The binder, a nanobody, covered a patch made mostly of loops on a metal-binding protein from Neisseriales. On one side lay a cysteine-rich turn running into a helix, and on the other a long loop rich in methionine, glycine and proline. All the structures and binding outcomes described here were predicted computationally, not measured.

Target sequence: MNKRLHWAAAALAISLISPLAAAADGLMHKDPYCGCCTAWAEHMQKNGVALQSRNEADMSTVKAKLKVPADLRSCHTAEIGGYVFEGHVPADLVKKVLKDKPKIVGLAVPGMPMGSPGMEGPSKQSYQVLSFDEQGRRSVYATR

Starting nanobody: EVQLVESGGGLVQAGGSLRLSCVASGIDVRINALAWYRQPPGNERDWVATINAGIINYADSVKGRFTVSRDNAKNTLYLQMNSLEPEDTATYYCWDFNSKIWGQGTLVTVSS

A model of the two together, with the target as the first chain:
Amino acid sequence: MNKRLHWAAAALAISLISPLAAAADGLMHKDPYCGCCTAWAEHMQKNGVALQSRNEADMSTVKAKLKVPADLRSCHTAEIGGYVFEGHVPADLVKKVLKDKPKIVGLAVPGMPMGSPGMEGPSKQSYQVLSFDEQGRRSVYATR
Amino acid sequence: EVQLVESGGGLVQAGGSLRLSCVASGIDVRINALAWYRQPPGNERDWVATINAGIINYADSVKGRFTVSRDNAKNTLYLQMNSLEPEDTATYYCWDFNSKIWGQGTLVTVSS
């Protein structure tokens, strides 16, 4: 009469398989109220760069610690492969930086230009992607 | 269902002011990236302003005259339009980047 009790325990163990989260390639810091940040992270994912998102109560402190110049700031800041990516940087340029390993802090797209990745809509602006260094010096990295 | 409803349009003399409202449902104006667009008669829709996470950008043609704000409790986006010119005559729309939904628009006519 007692031969079925040991099988119930085995069945419960199988139902607890949670998939391990895939290792992220980087970390995106965002304001809790940033709706377009998720769209940018999806753009990165589609291009083979997986990001964890972290809501920050104070983005200004994060950007200062990561040496993002005040006039280049946008809604989110990502740390990927030891580089900083500020705002809606196209994934191809992120991947180029990670491959070439230039002596810079990172890339920035100031503001939220229409048509940049994560800001797709009915209109498109031309915009610059800027590199910046430890001293806040910037250069045009690409125009889109 | 996401819905955006603009109001506050009307006839105003050049130099006057209007405040437009965009009442949202099905989204949170605090979170979503939102924009104002305008469509002058017989023309394409032109970008006016964008707000996301408290960052606001304006088209050059409206800088210093137009101001975007939000009332989070009323789930409403505003466009304060000052120093209106006849060239500001258009149907004004709000746009949600996350859901990709337009409002129905509100007509602003600026007479000289």
């Amino acid at each position: 009469m007692n031969k079925r009790l040991h099988w119930a325990a085995a069945a419960l163990a199988i139902s607890l398989i949670s998939p391990l989260a895939a290792a992220a390639d980087g970390l995106m810091h965002k304001d809790p109220y940033c709706g377009c940040c998720t769209a940018w992270a999806e753009h990165m994912q589609k291009n083979g760069v997986a990001l964890q998102s972290r809501n920050e109560a104070d983005m200004s402190t994060v950007k200062a610690k990561l040496k993002v110049p005040a006039d280049l700031r946008s809604c989110h800041t990502a740390e990927i492969g030891g580089y900083v990516f500020e705002g809606h940087v196209p994934a191809d340029l992120v991947k180029k930086v990670l491959k070439d390993k230039p002596k810079i802090v990172g890339l920035a797209v100031p503001g939220m230009p229409m048509g940049s990745p994560g800001m797709e809509g009915p209109s498109k602006q031309s915009y610059q992607v800027l590199s910046f260094d430890e001293q806040g010096r910037r250069s045009v990295y690409a125009t889109r | 269902e996401v819905q955006l409803v603009e109001s506050g349009g009307g006839l105003v003399q050049a130099g006057g002011s209007l405040r437009l409202s965009c009442v949202a449902s099905g989204i949170d104006v605090r979170i979503n990236a939102l924009a104002w667009y305008r469509q002058p008669p017989g023309n394409e829709r032109d970008w006016v302003a964008t707000i996301n996470a408290g960052i606001i950008n304006y088209a050059d043609s409206v800088k210093g005259r137009f101001t975007v704000s939000r009332d989070n409790a009323k789930n409403t986006l505003y466009l304060q339009m000052n120093s209106l010119e006849p060239e500001d005559t258009a149907t004004y729309y709000c746009w949600d980047f996350n859901s990709k939904i337009w409002g129905q628009g509100t007509l602003v006519t600026v007479s000289s």

Residues are numbered sequentially along each chain, without an antibody numbering scheme. Every substitution was in the nanobody, and each round was compared with the working design, the best one up to that point.

## Round 1: position 57

Asn57→Gln lengthened a CDR2 side chain that only grazed target Gly111 and Met112. The substitution was expected to improve binding, and it entered the working design. Gln57 rested against target Met112 and hydrogen-bonded to its backbone, probably because the extra methylene brought the amide within reach.

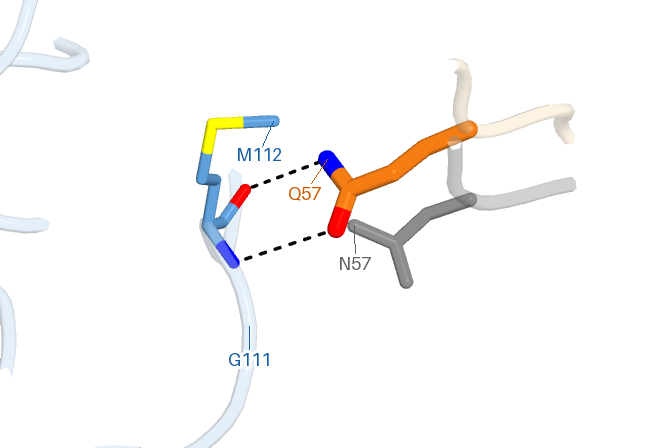
Asn57→Gln beside target Gly111 and Met112, with the old side chain gray, the new one orange and target residues blue. These views use one predicted model apiece and draw its polar contacts as dashes; the discussion ignores those that don't recur across predictions.

## Round 2: positions 50, 55 and 97

Thr50→Asp and Ile55→Val in CDR2 came with Phe97→Val in CDR3. Thr50 had brushed target Met114 and Met119, Ile55 lay against Met112, and Phe97 covered Met114, Met119 and Glu120. Predicted binding suffered, and the variant was dropped. It could not be placed reliably on the target. Trimming hydrophobic side chains while adding a charge near methionines was a plausible cause.

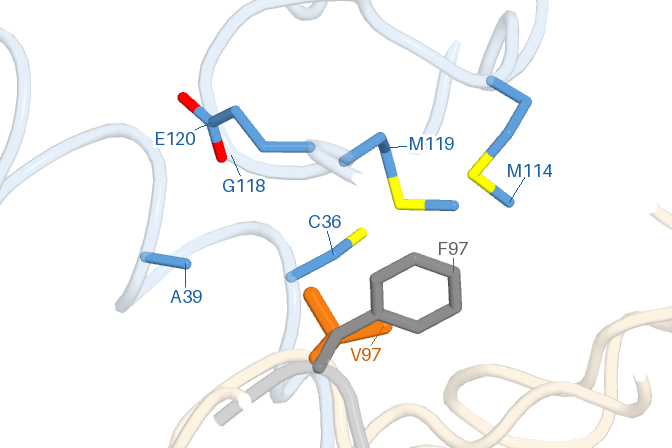
Phe97→Val with target Met114, Met119 and Glu120.

## Round 3: position 30

Arg30→Ile replaced a CDR1 residue that leaned on target Tyr33 and hydrogen-bonded to it. Relative to the working design, the modelled association hardly changed, and Arg30 stayed. Ile30 only skimmed the tyrosine, so the arginine's contact seemed to contribute little.

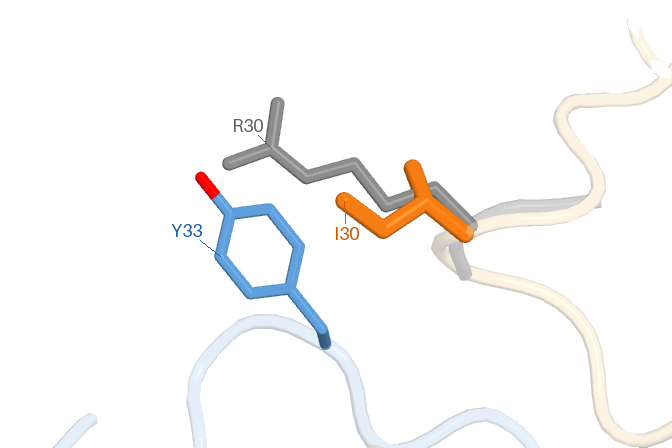
Arg30→Ile beside target Tyr33.

## Round 4: positions 53, 55 and 95

Ala53→Trp and Ile55→Asp in CDR2 were combined with Trp95→Asn in CDR3. Ala53 had sat against target Asp31 and Cys34, Ile55 against Met112, and Trp95 at the fringe of Glu120 and Gly121. The set was expected to weaken binding greatly and was discarded. No dependable binding geometry emerged. Crowding at 53, a carboxylate beside methionine and the lost ring at 95 were all possible causes.

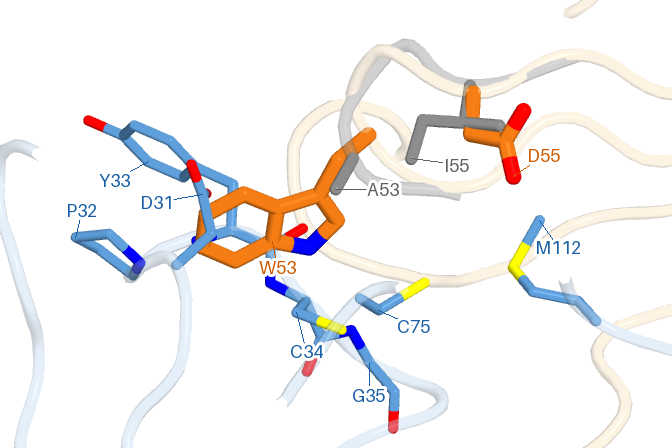
Ala53→Trp and Ile55→Asp, laid onto the earlier design's pose, with target Asp31, Cys34 and Met112.

## Round 5: positions 30, 31 and 52

Arg30→Tyr, Ile31→Tyr and Asn52→Tyr put aromatic rings into CDR1 and CDR2. Arg30 had engaged target Tyr33, and Ile31 shared a backbone hydrogen bond with Gly35. Asn52 touched Cys34, Cys36 and Met112 and hydrogen-bonded to the backbone of Gly35 and Cys36. Computed binding was essentially unaffected, and none was kept.

Tyr30 made no lasting contact, while Tyr31 lay along target Asp31, Pro32 and Tyr33. Tyr52 hydrogen-bonded to target Asp31 and met Cys34, Cys75 and Met112. The new contacts may simply have offset the bonds lost around target Gly35.

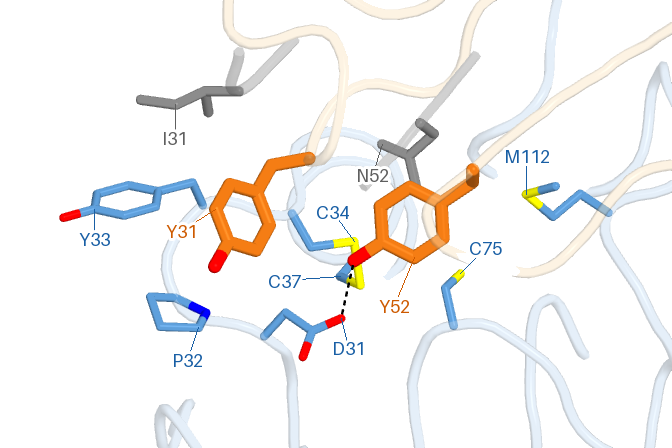
Asn52→Tyr and Ile31→Tyr with target Asp31, Pro32, Tyr33, Cys34, Cys75 and Met112.

## Round 6: positions 52 and 98

Asn52→Ser and Asn98→His removed CDR2 and CDR3 amides that both hydrogen-bonded to the backbone of target Gly35, with Asn52 also bonding to Cys36. Together they strengthened the predicted association and were carried forward.

Ser52 retained only the contact with target Met112, and His98 had no steady partner. Elsewhere, Ile55 reached target Ser74, Trp95 met Pro122, and Lys100 hydrogen-bonded to the backbone of Glu120. The local losses did not explain the gain, which perhaps came from the nanobody settling differently.

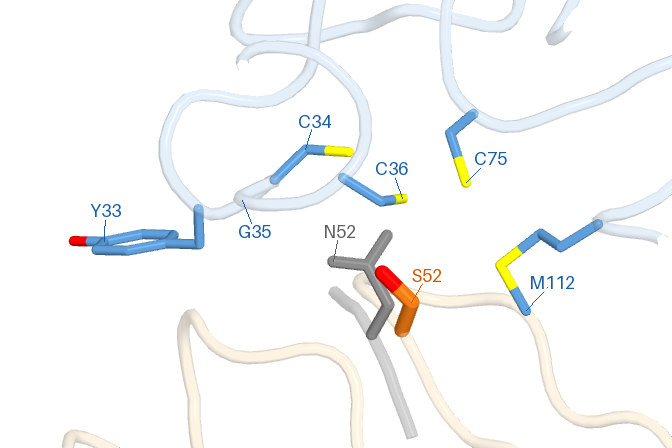
Asn52→Ser with target Cys34, Gly35, Cys36 and Met112.

## Round 7: positions 31, 33 and 55

Ile31→Asn and Ala33→Thr in CDR1 accompanied Ile55→Met. Ile31 had touched target Tyr33 and bonded backbone to backbone with Gly35, Ala33 grazed Cys36, and Ile55 lay across Ser74, Cys75 and Met112. The combination was expected to improve binding and became the working design.

Asn31 kept the backbone bond. Thr33 hydrogen-bonded to the backbone of target Cys36 and nestled against that residue and Met119, while Met55 added Gly111 to the isoleucine's contacts. Threonine's hydroxyl and methyl seemed suited to a site mixing exposed backbone with sulfur-containing side chains, although no single substitution could be credited.

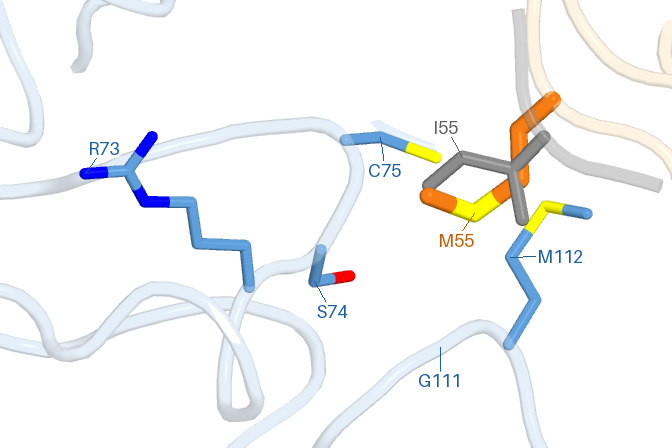
Ile55→Met with target Ser74, Cys75, Gly111 and Met112.

## Round 8: positions 50, 52 and 97

Thr50→Ser, Ser52→Ala and Phe97→Trp altered residues facing the target's methionines. Thr50 had rested on Met114, Ser52 on Met112, and Phe97 on Met114, Met119 and Glu120. Modelled binding suffered badly, and the variant was set aside.

Ala52 still met target Met112, but Ser50 made only glancing contacts, and Trp97 traded Met114 for Gly121. Uncovering Met114 from both sides may have been the cost.

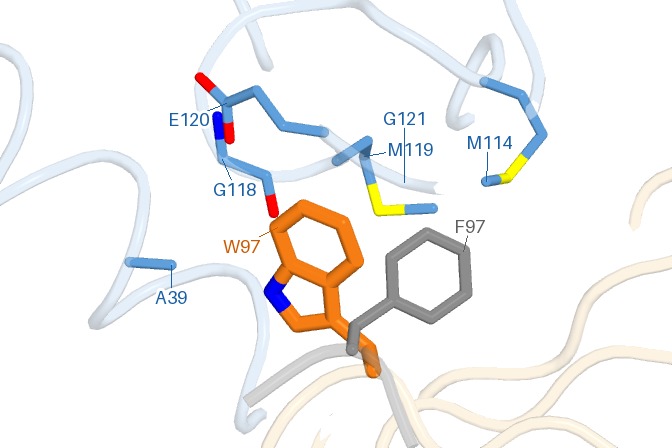
Phe97→Trp with target Met114, Met119, Glu120 and Gly121.

## Round 9: positions 30, 52 and 53

Arg30→Ala, Ser52→Thr and Ala53→Thr changed residues touching target Tyr33, Met112, and the Asp31 and Cys34 pair, respectively. They sharply weakened the computed association and were not adopted.

Ala30 lost contact, Thr52 added target Cys36, and Thr53 exchanged Cys34 for Tyr33. In CDR1, Asn31 and Thr33 lost their hydrogen bonds to the target backbone, suggesting that the branched newcomers had displaced the cysteine-rich turn from that loop.

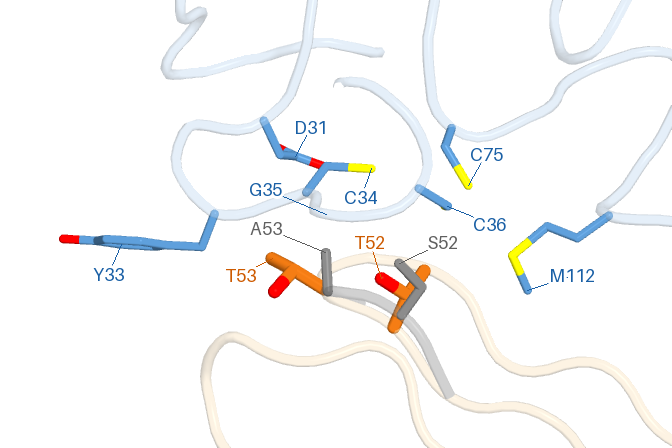
Ser52→Thr and Ala53→Thr with target Asp31, Tyr33, Cys34, Cys36 and Met112.

## Round 10: positions 53, 57 and 95

Ala53→His, Gln57→Ala and Trp95→Met came next. Ala53 had adjoined target Asp31 and Cys34, Gln57 bonded to the Met112 backbone, and Trp95 lay over Gly121 and Pro122. The set was expected to weaken binding greatly, so the working design stood.

His53 gained a hydrogen bond to target Asp31, but Ala57 scarcely reached Met112 and Met95 found no stable contact. Framework Tyr37 also let go of target Ser123, and Thr50 of Met114. These losses along the methionine-rich loop probably outweighed the gain.

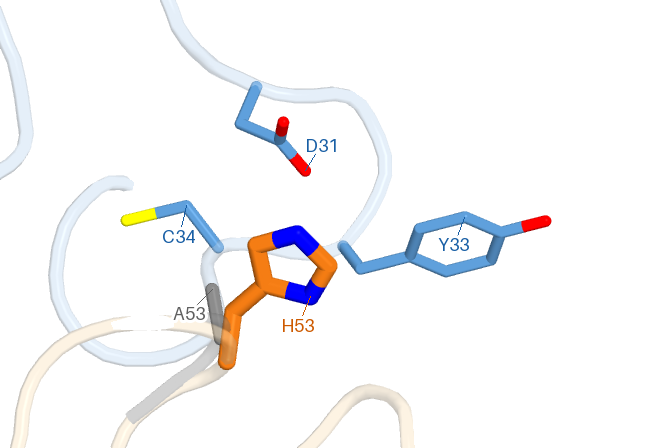
Ala53→His with target Asp31, Tyr33 and Cys34.

## Round 11: position 53

Ala53→Gly removed the methyl group touching target Asp31 and Cys34. Predicted binding was about the same, and alanine was retained. Gly53 only brushed those residues, while Ser52 gained a hydrogen bond to the backbone of target Gly35. The methyl appeared dispensable, or the new bond made up for it.

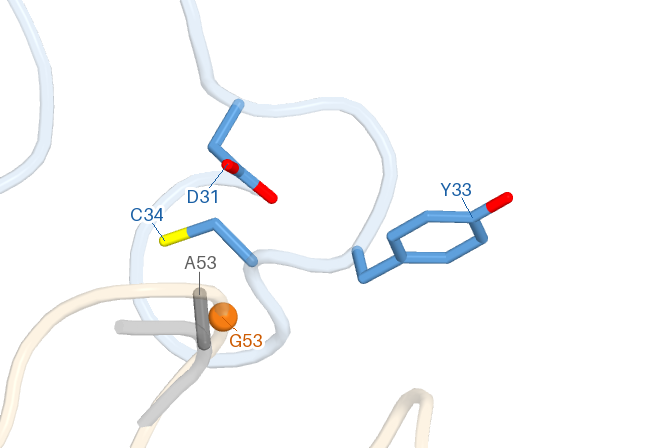
Ala53→Gly with target Asp31, Tyr33 and Cys34.

## Round 12: position 28

Asp28→Trp changed a CDR1 residue with no persistent target contact. It left the modelled association much as it was and was not kept. Trp28 found no partner either, presumably being too far from the target to matter.

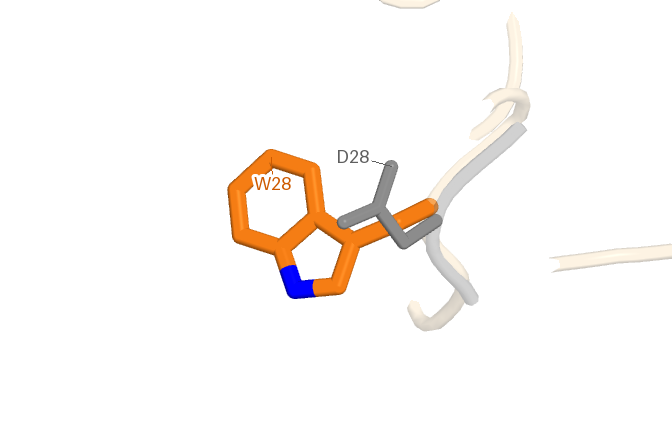
Asp28→Trp, with no target residue close enough to be drawn.

## Round 13: positions 53 and 56

Ala53→Gly, beside target Asp31 and Cys34, was paired with Ile56→His at a CDR2 position that did not engage the target. The pair was expected to leave binding roughly as it was, and neither was adopted. Gly53 again made faint contacts and His56 none that lasted, consistent with position 56 lying outside the interface.

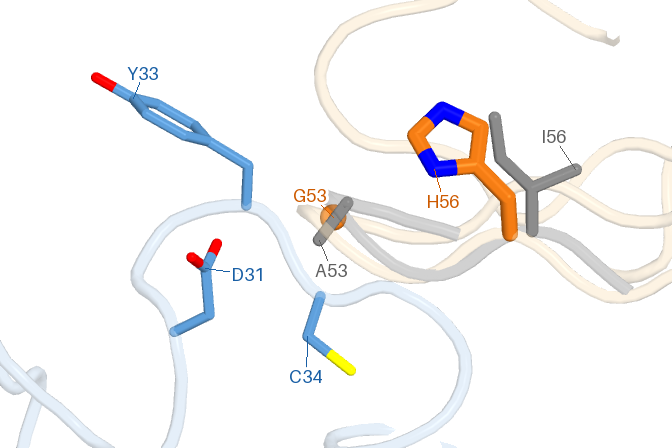
Ala53→Gly and Ile56→His with target Asp31, Tyr33 and Cys34.

## Round 14: positions 30 and 100

Arg30→Asp and Lys100→Ile removed positive charges from CDR1 and CDR3. Arg30 had hydrogen-bonded to target Tyr33, and Lys100 to the backbone of Glu120. Computed binding suffered heavily, and both original residues stayed.

Asp30 hardly reached target Tyr33, Ile100 lost contact, and the bond between Asn31 and target Gly35 disappeared. Since isoleucine had been tolerated at 30, the lost lysine or the new negative charge, on a binder facing target Asp31 and Glu120, seemed likelier causes than the missing arginine.

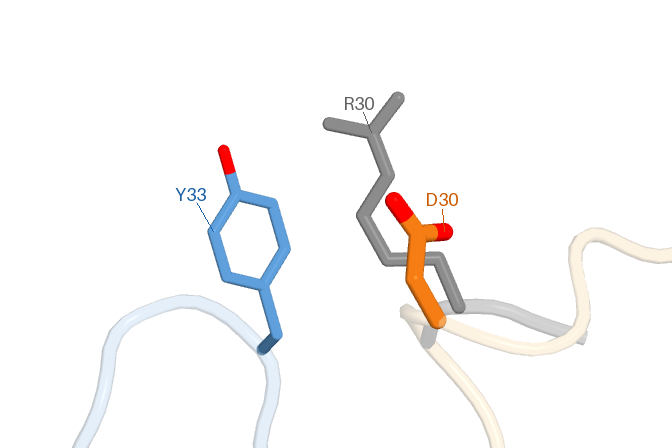
Arg30→Asp beside target Tyr33.

## Round 15: positions 33 and 57

Thr33→Ala and Gln57→Asn restored starting residues where side chains had been bonding to the backbone of target Cys36 and Met112. This greatly weakened the predicted association, and the reversions were discarded.

Both shorter residues merely grazed the target, and Thr50 lost its contact with target Met114. The result agreed with round 1 and suggested that these backbone bonds helped seat the nanobody.

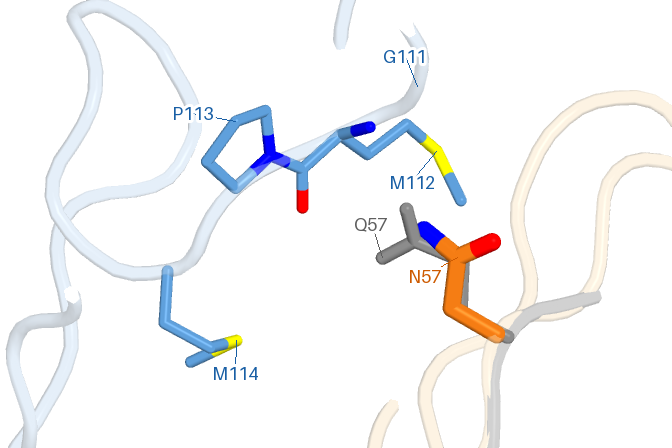
Gln57→Asn with target Gly111, Met112, Pro113 and Met114.

## Round 16: positions 33, 57 and 97

Thr33→Val and Gln57→Phe replaced the same hydrogen-bonding residues, while Phe97→Val shrank the side chain covering target Met114, Met119 and Glu120. The set was expected to weaken binding severely and was dropped.

Val33 and Phe57 still lay against target Cys36 and Met112, respectively, but their side chains could not hydrogen-bond. Val97 kept only Met119. Nonpolar contact seemed a poor replacement for the bonds, though losing the ring at 97 may also have contributed.

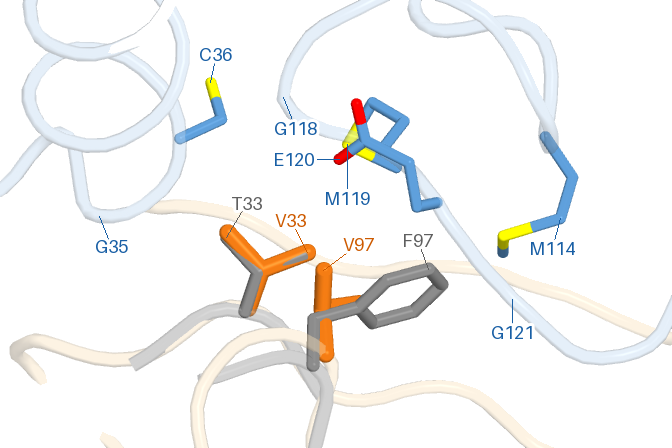
Thr33→Val and Phe97→Val with target Gly35, Cys36, Met114, Met119 and Glu120.

## Round 17: position 33

Thr33→Lys alone changed the residue that bonded to the backbone of target Cys36 and touched Met119. Modelled binding suffered badly, and threonine stayed.

Lys33 still touched both residues but bonded to the backbone of target Gly118 instead. Thr50 lost target Met114, and Lys100 its bond to Glu120. The long, charged side chain probably overshot a site suited to a short polar one.

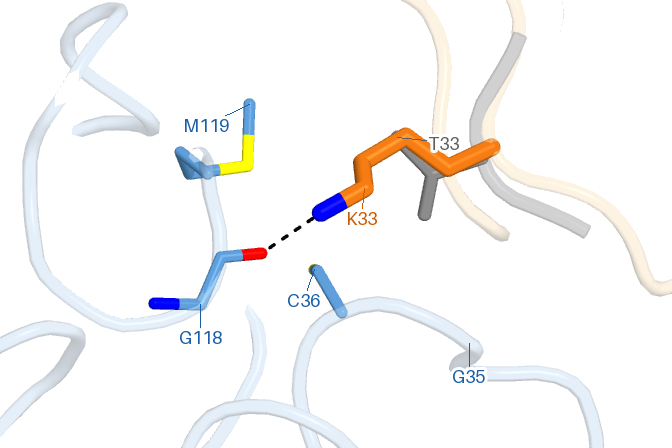
Thr33→Lys with target Gly35, Cys36, Gly118 and Met119.

## What the target wants

The best design came from round 7 and carried Ile31→Asn, Ala33→Thr, Asn52→Ser, Ile55→Met, Asn57→Gln and Asn98→His. Its predicted binding was far better than that of the starting nanobody, and its interface was modelled with confidence.

Final nanobody: EVQLVESGGGLVQAGGSLRLSCVASGIDVRNNTLAWYRQPPGNERDWVATISAGMIQYADSVKGRFTVSRDNAKNTLYLQMNSLEPEDTATYYCWDFHSKIWGQGTLVTVSS

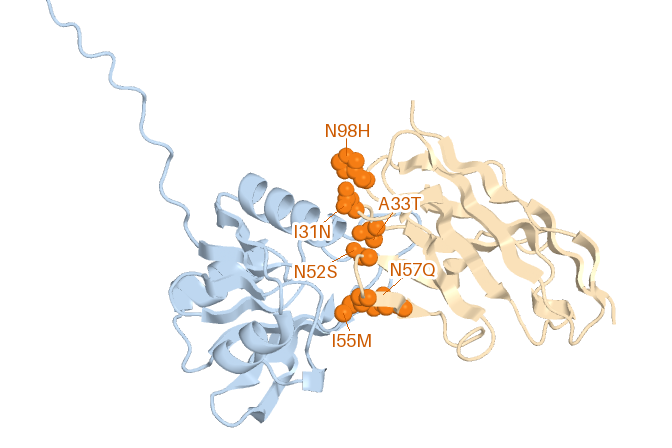
The final complex, with the target pale blue, the binder pale orange and the side chains that differ from the start as orange spheres.

The predictions favored polar side chains of the right length to meet exposed target backbone: Thr33 for Cys36 and Gln57 for Met112, the positions best supported by single substitutions. The backbone of Asn31 at target Gly35, and Lys100 at Glu120, extended that pattern.

Around these bonds, the predictions favored uncharged cover for the target's methionines, with Ser52 and Met55 at Met112, Trp47 and Thr50 at Met114, and Phe97 across Met114 and Met119. The aromatic Tyr37, Trp95 and Trp102 surrounded target Pro122. The evidence here was less direct, since these residues were either left alone or changed only in groups.

Positions 28 and 56 tolerated the changes tried, as did position 30 with isoleucine, and position 53 did best as alanine or glycine. The predictions argued against lysine at 33 and, less certainly because the changes came in combinations, against larger residues at 53, aspartate at 30, 50 or 55, replacing Phe97, and giving up the backbone hydrogen bonds made from 33, 57 and 100.